Engineer: The target is FlgD, the flagellar basal-body rod modification protein of Sphingomonas: MQYSQVEQSIQQTGVLRNMLDKLSSDDLTSAGQLIGKTAEFDSSVSGFSDDNPAEWRWTFGAKPTTLEAEVLDSAGQVVARAQVTADSSGTFTWDGALAAGGKAKEGTYVLRLTAKAADGSTIPANLTSVGKVQEVVSREGELWAGIGGVALPLAKLTRVAA

The starting antibody Fv, numbered sequentially along each chain, is: VH: EVQLQQSGAELVRPGASVKLSCTASGFTFDEYSMHWVKQRPEQGLEWIGRISLDDGATRYAPKFQDKATITADTSSNTAYLQLSSLTSEDTAVYYCTRVSNSLYYYHDYWGQGTTLTVSS VL: DIQMTQTTSSLSASLGDRVTISCRASQDIDNQLNWYQQKPDGTVKLLIYYTSKLQSGVPSRFSGSGSGTDYSLTISNLEQEDIATYFCQQSGSKHSTFGGGTKLEIK

Co-folded model of the target and the binder:
């Protein structure tokens, strides 16, 4: 199956322009079947709204001794902190509760996990953003999913569940 | 509030290189990309390329692939456009602009523009 | 690359008029079409995205329409502040492209 949707010019044809992987001619229709399903993306970015808590999943290659979660706003400021059960995998759902009190504005948020082994060394996380797909569009020659008011490229999609 | 502040006008000779800057405030992290757009006198706008602020990945229009280099310094919230082997065709106003974090692609904030003049 | 054509490069109209500015793509862009206003001082701002969606803070006298390869921007009830050059932009492909612009003047 051939999935090329690359704009081409007479100056730049051939193999280099076609190295961009593209979906089939009905890719937007097929991707529309994702709407309503829960998806995971290789990203630390999640959307928060009153109707959509921000959600992430993580795994570690080794079980941490301590695990701290920090939620960052779009300016990079920490707006919430939580201690999380220090397991080798888990999920974090954030309802927008601010450390300073009140509720966060709707928008884009980043999860930062700090995990340490017993010897104090840092354990890197495999972190995904989780959410229900609300729509799919084509932009920049790629398919993107709308989740919680933010956009994530389908190229970063790692898991889909009904 | 979102602001994009560009460096001042440049007058350079043909064959030289120049590096233009765009400093952002009001947003700092990885849900955005910074784009550069060229406008020659009495000409339309030309998209040069962009850099993703989360991973540094770049994309260029074919016309600019060997002309332009886009970089960013996330610690100073500054994007850069370097233009090499300058000719009179590079005389233009250069805008930086960001693409919004919404599902749709559009440039919601623009810098004030930097005038580059290439003259012997 | 997708070429965007605005065949009218300059347009004169009277205050209160309804003005329509056209934009044509060289191929179907699936409604991935934006409109920008550039004031005489060079300031650029977004008006319309995704064919017909009005950007926050833009007066409702601006509207967009179209599909496939043919798109338009309409300004109803023209005002003095609408003196500007208007550009369309396609954003559906890997390499975004702009139209040549339509300069609007008040006579």
């Amino acid at each position: 199956m051939q999935y090329s949707q690359v704009e081409q010019s007479i100056q730049q044809t051939g193999v280099l322009r076609n190295m961009l992987d593209k979906l089939s001619s009905d890719d937007l229709t097929s991707a529309g079947q994702l709407i309503g399903k829960t998806a995971e993306f290789d990203s630390s970015v999640s959307g928060f709204s009153d109707d959509n808590p921000a959600e992430w999943r993580w795994t570690f290659g080794a079980k941490p001794t301590t695990l701290e979660a920090e939620v960052l706003d779009s300016a990079g400021q920490v707006v919430a902190r939580a201690q999380v059960t220090a397991d080798s995998s888990g999920t974090f759902t954030w309802d927008g509760a601010l450390a300073a009190g009140g509720k966060a504005k709707e928008g884009t948020y980043v999860l930062r996990l700090t995990a340490k082994a017993a010897d104090g060394s840092t354990i890197p996380a495999n972190l995904t953003s989780v959410g229900k797909v609300q729509e799919v569009v084509s932009r920049e020659g790629e398919l993107w999913a709308g989740i919680g008011g933010v956009a994530l490229p389908l190229a970063k999609l790692t898991r889909v569940a009904a | 509030e979102v602001q994009l502040q560009q460096s001042g006008a440049e007058l350079v000779r043909p064959g030289a290189s120049v590096k233009l800057s765009c400093t952002a405030s009001g947003f700092t992290f990885d849900e955005y990309s910074m784009h550069w757009v060229k406008q020659r006198p009495e000409q339309g706008l030309e998209w040069i390329g962009r850099i993703s602020l989360d991973d540094g990945a770049t994309r260029y229009a074919p016309k600019f692939q060997d002309k332009a280099t886009i970089t960013a310094d996330t610690s100073s919230n500054t994007a850069y456009l370097q233009l090499s082997s300058l000719t009179s065709e590079d005389t233009a106003v250069y805008y930086c602009t960001r693409v919004s974090n919404s599902l749709y692609y559009y440039h919601d904030y623009w810098g004030q523009g930097t005038t580059l003049t290439v003259s012997s | 690359d997708i070429q965007m054509t605005q065949t009218t490069s300059s347009l004169s109209a009277s205050l209160g008029d309804r003005v329509t500015i056209s934009c044509r793509a060289s191929q179907d862009i699936d409604n991935q079409l934006n409109w920008y206003q550039q004031k005489p001082d060079g300031t650029v701002k977004l008006l319309i995205y995704y064919t017909s969606k009005l950007q926050s803070g833009v007066p409702s006298r601006f509207s967009g329409s179209g599909s496939g390869t043919d798109y338009s921007l309409t300004i109803s009830n023209l005002e003095q502040e609408d003196i500007a050059t208007y550009f369309c932009q396609q954003s559906g492909s890997k390499h975004s492209t702009f139209g040549g612009g339509t300069k609007l003047e008040i006579k």

Analyst: Every structure and outcome here is computed, and none has been tested by experiment.

Engineer: Is pairing the heavy-chain swap H:Y32N with the light-chain swap L:S93Y harmful or helpful?

Analyst: Helpful, by prediction. In CDR-L3, L:Ser93 only grazes the target's Glu140 and Gly141, whereas L:Tyr93 hydrogen-bonds through its backbone to Ser138 and Gly141. Position H:32 has no stable contact either way. The pose also moves, so neither swap can take sole credit. This candidate becomes the parent, the design that further swaps build on.

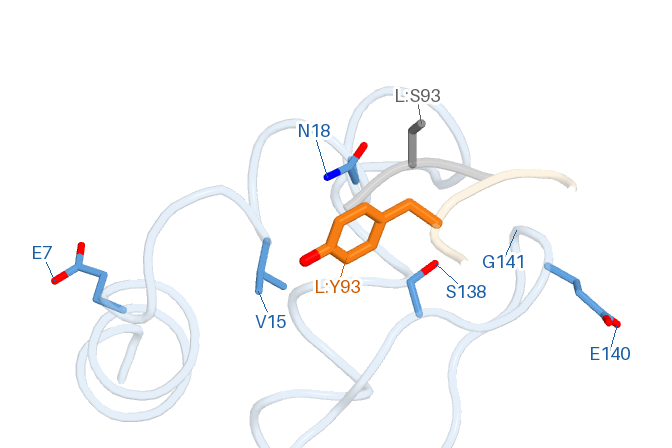
L:S93Y near target Ser138, Glu140 and Gly141, with the old side chain gray, the new one orange and target residues blue. Only one of the repeated predictions is pictured each time, with dashes for its possible hydrogen bonds; the text goes by what most predictions agree on, which may be fewer bonds.

Engineer: Do H:N101Y and H:S102G favour binding or disfavour it?

Analyst: They disfavour it in the model. In CDR-H3, H:Tyr101 keeps the asparagine's contacts with target Val45 and Ala151 but trades Thr108 for Trp144 and Leu152. H:Gly102 retains the serine's backbone bond to Arg139. The binder shifts and H:Leu103 leaves Val137, perhaps to accommodate the larger ring. The parent stays.

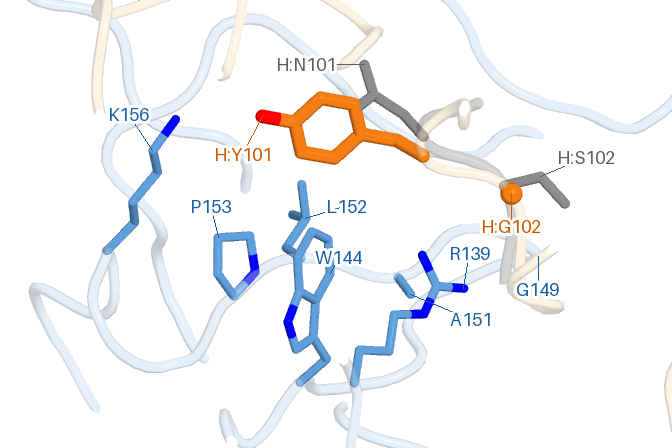
H:N101Y and H:S102G near target Arg139, Trp144, Ala151 and Leu152.

Engineer: With H:S102T, H:L103F and L:Y93Q, does the candidate bind more tightly than the parent?

Analyst: No, it is predicted to bind far less tightly, and no reliable pose emerges. In the parent, H:Leu103 lies against target Glu135, Val137 and Gly149, while H:Ser102 and L:Tyr93 make backbone bonds. Extra bulk in CDR-H3 may not fit, but the effects can't be separated. All three swaps are dropped.

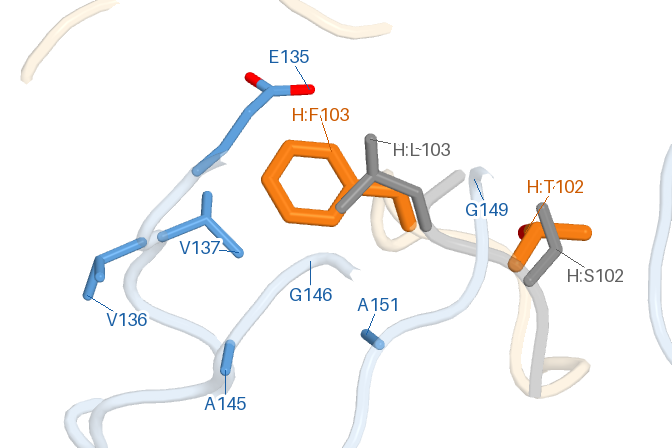
H:L103F and H:S102T near target Glu135, Val137 and Gly149.

Engineer: How does binding shift, if at all, with H:N32Y, H:D54E and H:S102G?

Analyst: Predicted binding shifts upward. In CDR-H2, H:Glu54 keeps the aspartate's salt bridge to target Lys156 and adds hydrogen bonds to Ser43 and Ser44, plausibly through its longer reach. The restored H:Tyr32 brushes Ser74, and H:Gly102 still bonds to Arg139. As the pose adjusts, H:Thr28 gains bonds to Asp73 and Ser74. The credit is shared, and all three swaps enter the parent.

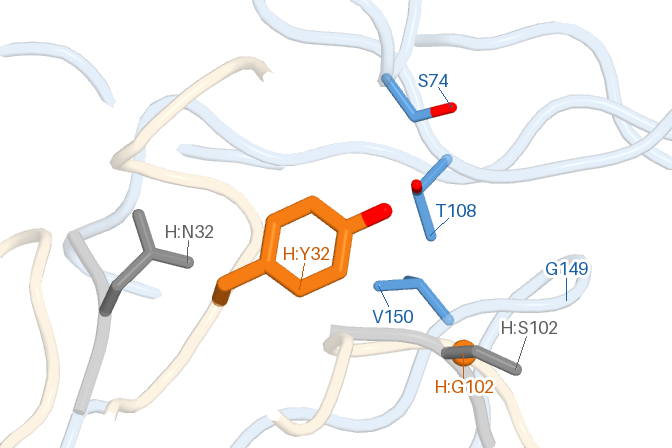
H:S102G and H:N32Y near target Ser74, Thr108, Gly149 and Val150.

Engineer: Is H:R50E with L:G92D a favourable change?

Analyst: No, it is computed to be very unfavourable, leaving no trustworthy pose. H:Arg50 in CDR-H2 forms salt bridges with target Glu140 and Glu142, and L:Gly92 sits close by at Ser138 and Arg139. Replacing that positive charge and adding acids probably turns attraction into repulsion. Neither is kept.

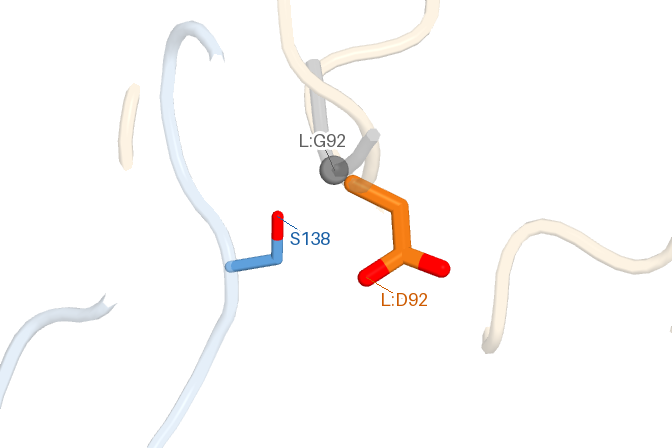
L:G92D beside target Ser138, with the candidate laid onto the parent's pose.

Engineer: Are H:D30Y, H:Y105E and L:K94Q harmful or helpful?

Analyst: Very harmful, apparently, as the model finds no convincing pose. In the parent, H:Asp30 bonds to target Ser44, H:Tyr105 rests on Arg139 and Glu140, and L:Lys94 pairs its backbone with Glu140 and Gly141. Adding an acid and removing a lysine beside Glu140 could be the trouble, though no swap is isolated. The parent stands.

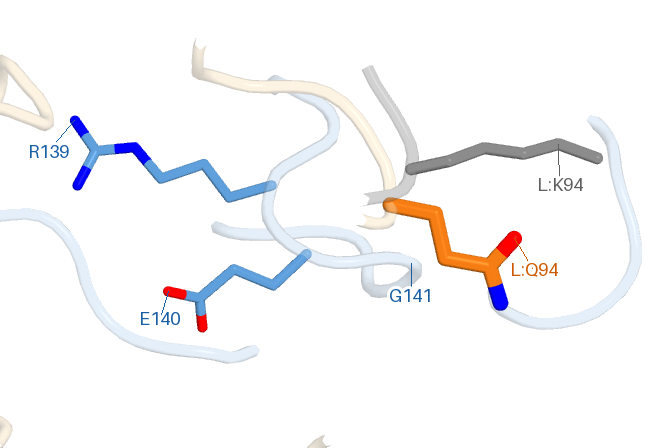
L:K94Q near target Arg139, Glu140 and Gly141, with the candidate laid onto the parent's pose.

Engineer: Do H:R50G and L:Y93E favour binding or disfavour it?

Analyst: They strongly disfavour it in the prediction, which again lacks a dependable pose. Glycine cannot supply H:Arg50's salt bridges to target Glu140 and Glu142. L:Tyr93, by now only skimming Ser138, becomes an acid near those glutamates. Charge mismatch is a likely cause, and both are discarded.

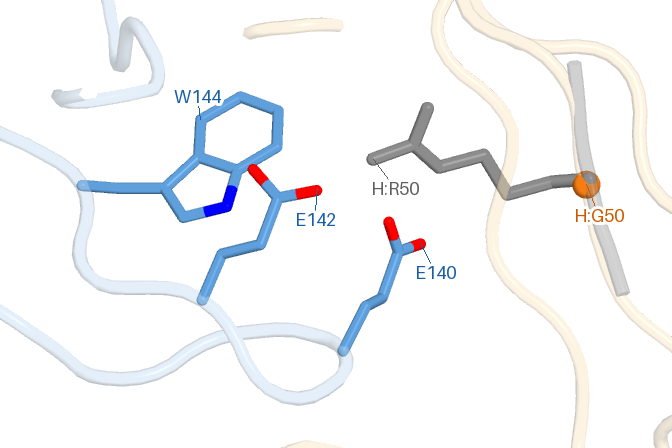
H:R50G near target Glu140, Glu142 and Trp144, with the candidate laid onto the parent's pose.

Engineer: Does the candidate with H:T28M and L:G92V bind more tightly than the parent?

Analyst: No, much less tightly, by prediction. H:Thr28 in CDR-H1 bonds to the backbone of target Asp73, Ser74 and Gly76 and rests on Val110. Methionine has no hydroxyl and holds no lasting contact there. L:Val92 gains backbone bonds to Ser138 and Gly141 in a shifted pose, but these apparently don't compensate. The parent is unchanged.

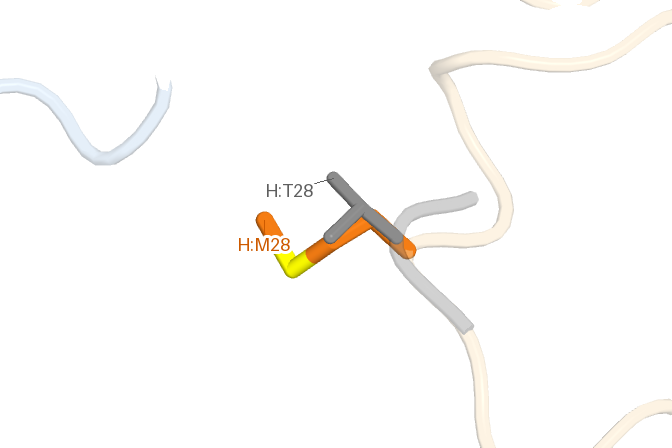
H:T28M, with the parent laid onto the new pose and no target residue close enough to draw.

Engineer: How does binding shift with H:E31A alone?

Analyst: It shifts upward in the model. H:Glu31 in CDR-H1 presses against target Val45, Ser74, Thr108 and Val110 and hydrogen-bonds to Thr108. Alanine makes only light contact, while H:Leu103 gains packing on Glu135. Holding a charge against valines may cost more than the hydrogen bond repays. This is the new parent.

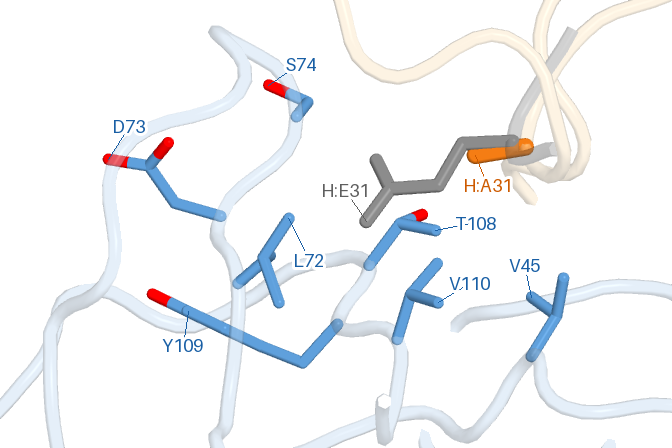
H:E31A near target Val45, Ser74, Thr108 and Val110.

Engineer: Is reverting with L:Y93S a favourable change?

Analyst: It is predicted to be neutral. The tyrosine's packing on target Ser138 gives way to faint contact with Glu140 and Gly141. H:Asn101 gains a bond to Thr108, while H:Arg50 loses its bridge to Glu142. The ring seems dispensable, but the parent keeps it.

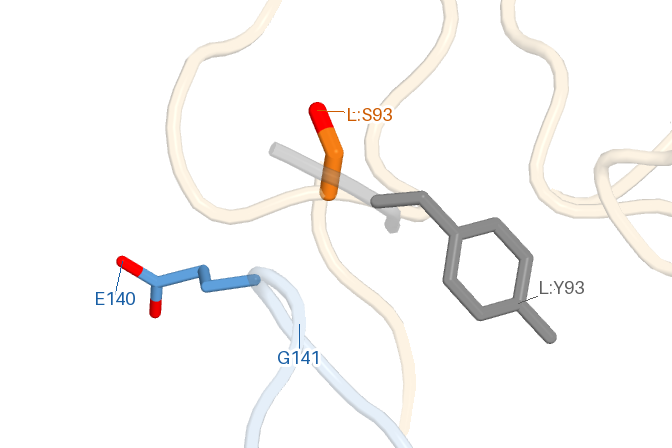
L:Y93S near target Glu140 and Gly141, with the parent laid onto the new pose.

Engineer: Are H:Y32V, L:G92F and L:H95R harmful or helpful?

Analyst: Very harmful, the prediction says. H:Val32 loses the tyrosine's packing on target Ser74. L:Phe92 keeps the backbone bond to Ser138 and adds packing there and on Leu28, and L:Arg95 is as marginal at Glu140 as the histidine. These contacts don't explain so large a drop. None is carried forward.

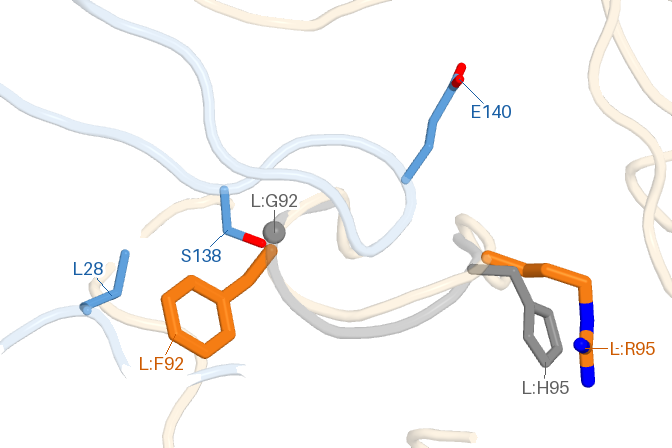
L:G92F and L:H95R near target Leu28, Ser138 and Glu140.

Engineer: Do H:N101R and L:S96Y favour binding or disfavour it?

Analyst: They disfavour it, as modelled. H:Arg101 preserves the contacts with target Val45 and Ala151, and L:Tyr96 reaches the Glu140 backbone where serine had no stable partner. But the binder moves, and H:Thr28 loses its bonds to Asp73, Ser74 and Gly76, which may outweigh the gain. The parent remains.

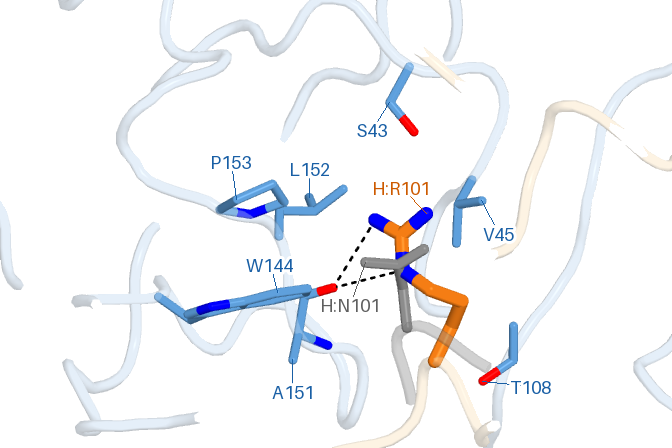
H:N101R near target Val45, Thr108 and Ala151, with the parent laid onto the new pose.

Engineer: With H:G26F and H:E54I, is binding tighter than the parent's?

Analyst: No, it is expected to be far weaker. H:Ile54 cannot form the glutamate's bonds to target Ser43, Ser44 and Lys156, and it loses contact. H:Phe26 gives up the glycine's slight touch on Ala75, and nearby H:Thr28 loses its hydrogen bonds. Both CDR-H1 and CDR-H2 seem to suffer, and the swaps are dropped.

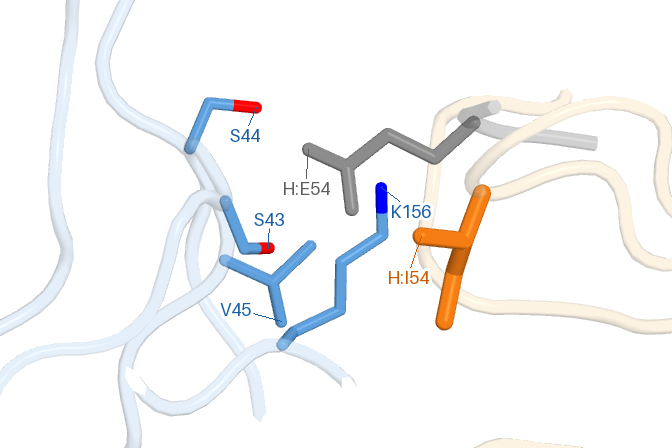
H:E54I near target Ser43, Ser44 and Lys156.

Engineer: How does binding shift with H:D30I and H:E54Y?

Analyst: Downward, in the prediction. H:Ile30 exchanges a hydrogen bond to target Ser44 for glancing contacts. H:Tyr54 packs against Ser43 and Ser44 and still bonds to the Ser44 backbone, but the Lys156 salt bridge is gone. Packing seems a poor substitute for charge here, so the parent stays.

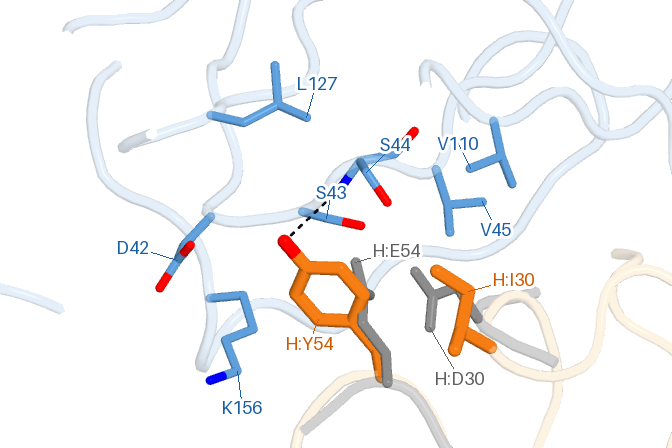
H:E54Y and H:D30I near target Ser43, Ser44, Val110 and Lys156.

Engineer: Is H:S52D with L:Y93S a favourable change?

Analyst: Yes, it is predicted to be favourable. H:Ser52 in CDR-H2 has no stable partner, whereas H:Asp52 forms a salt bridge with target Lys156. L:Ser93 again gives up packing on Ser138, and H:Arg59 gains a bridge to Glu140 as H:Arg50 loses one to Glu142. Since L:Y93S alone is neutral on this parent, the aspartate probably drives the gain. Both are kept.

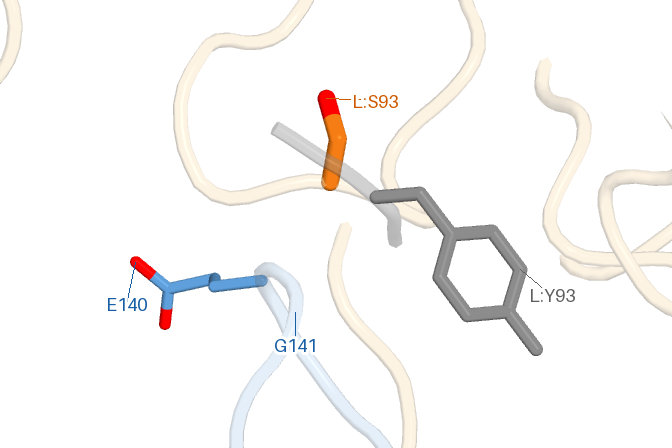
L:Y93S near target Glu140 and Gly141, with the parent laid onto the new pose.

Engineer: Which design is best overall?

Analyst: That last candidate, predicted to be far better than the start, with a confidently modelled interface. Its net swaps are H:E31A, H:S52D, H:D54E and H:S102G: VH: EVQLQQSGAELVRPGASVKLSCTASGFTFDAYSMHWVKQRPEQGLEWIGRIDLEDGATRYAPKFQDKATITADTSSNTAYLQLSSLTSEDTAVYYCTRVSNGLYYYHDYWGQGTTLTVSS VL: DIQMTQTTSSLSASLGDRVTISCRASQDIDNQLNWYQQKPDGTVKLLIYYTSKLQSGVPSRFSGSGSGTDYSLTISNLEQEDIATYFCQQSGSKHSTFGGGTKLEIK

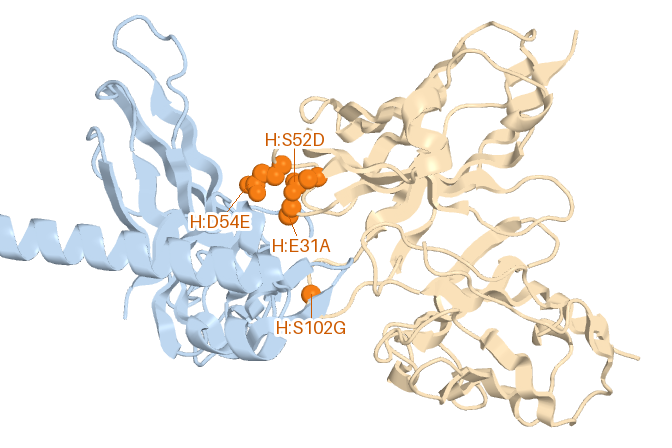
The final complex, with the target pale blue, the binder pale orange and side chains that differ from the start as orange spheres.

Engineer: What does this target want from a binder?

Analyst: The predictions favour matching charges at two sites. Target Lys156 takes the acids H:Asp52, H:Glu54 and H:Asp55, with the glutamate also reaching Ser43 and Ser44. Target Glu140 and Glu142 suit arginines: H:Arg59 bridges both, and the candidates that replace H:Arg50 lose their pose.

They also favour a small hydroxyl side chain, H:Thr28, against the target loop from Asp73 to Gly76, and alanine over glutamate at H:31. In CDR-H3, H:Asn101 bonds to Thr108 and Ala151, H:Gly102 bonds to Arg139, H:Leu103 packs on Glu135 and Val137, and H:Tyr105 covers Arg139 and Glu140. CDR-L3 holds Glu140 through the backbone of L:Ser91 and L:Lys94.

The changes to avoid are new acids near Glu140, uncharged residues at H:54, and larger side chains at L:92, H:101 or H:103. These warnings are tentative, because each comes from candidates carrying several swaps.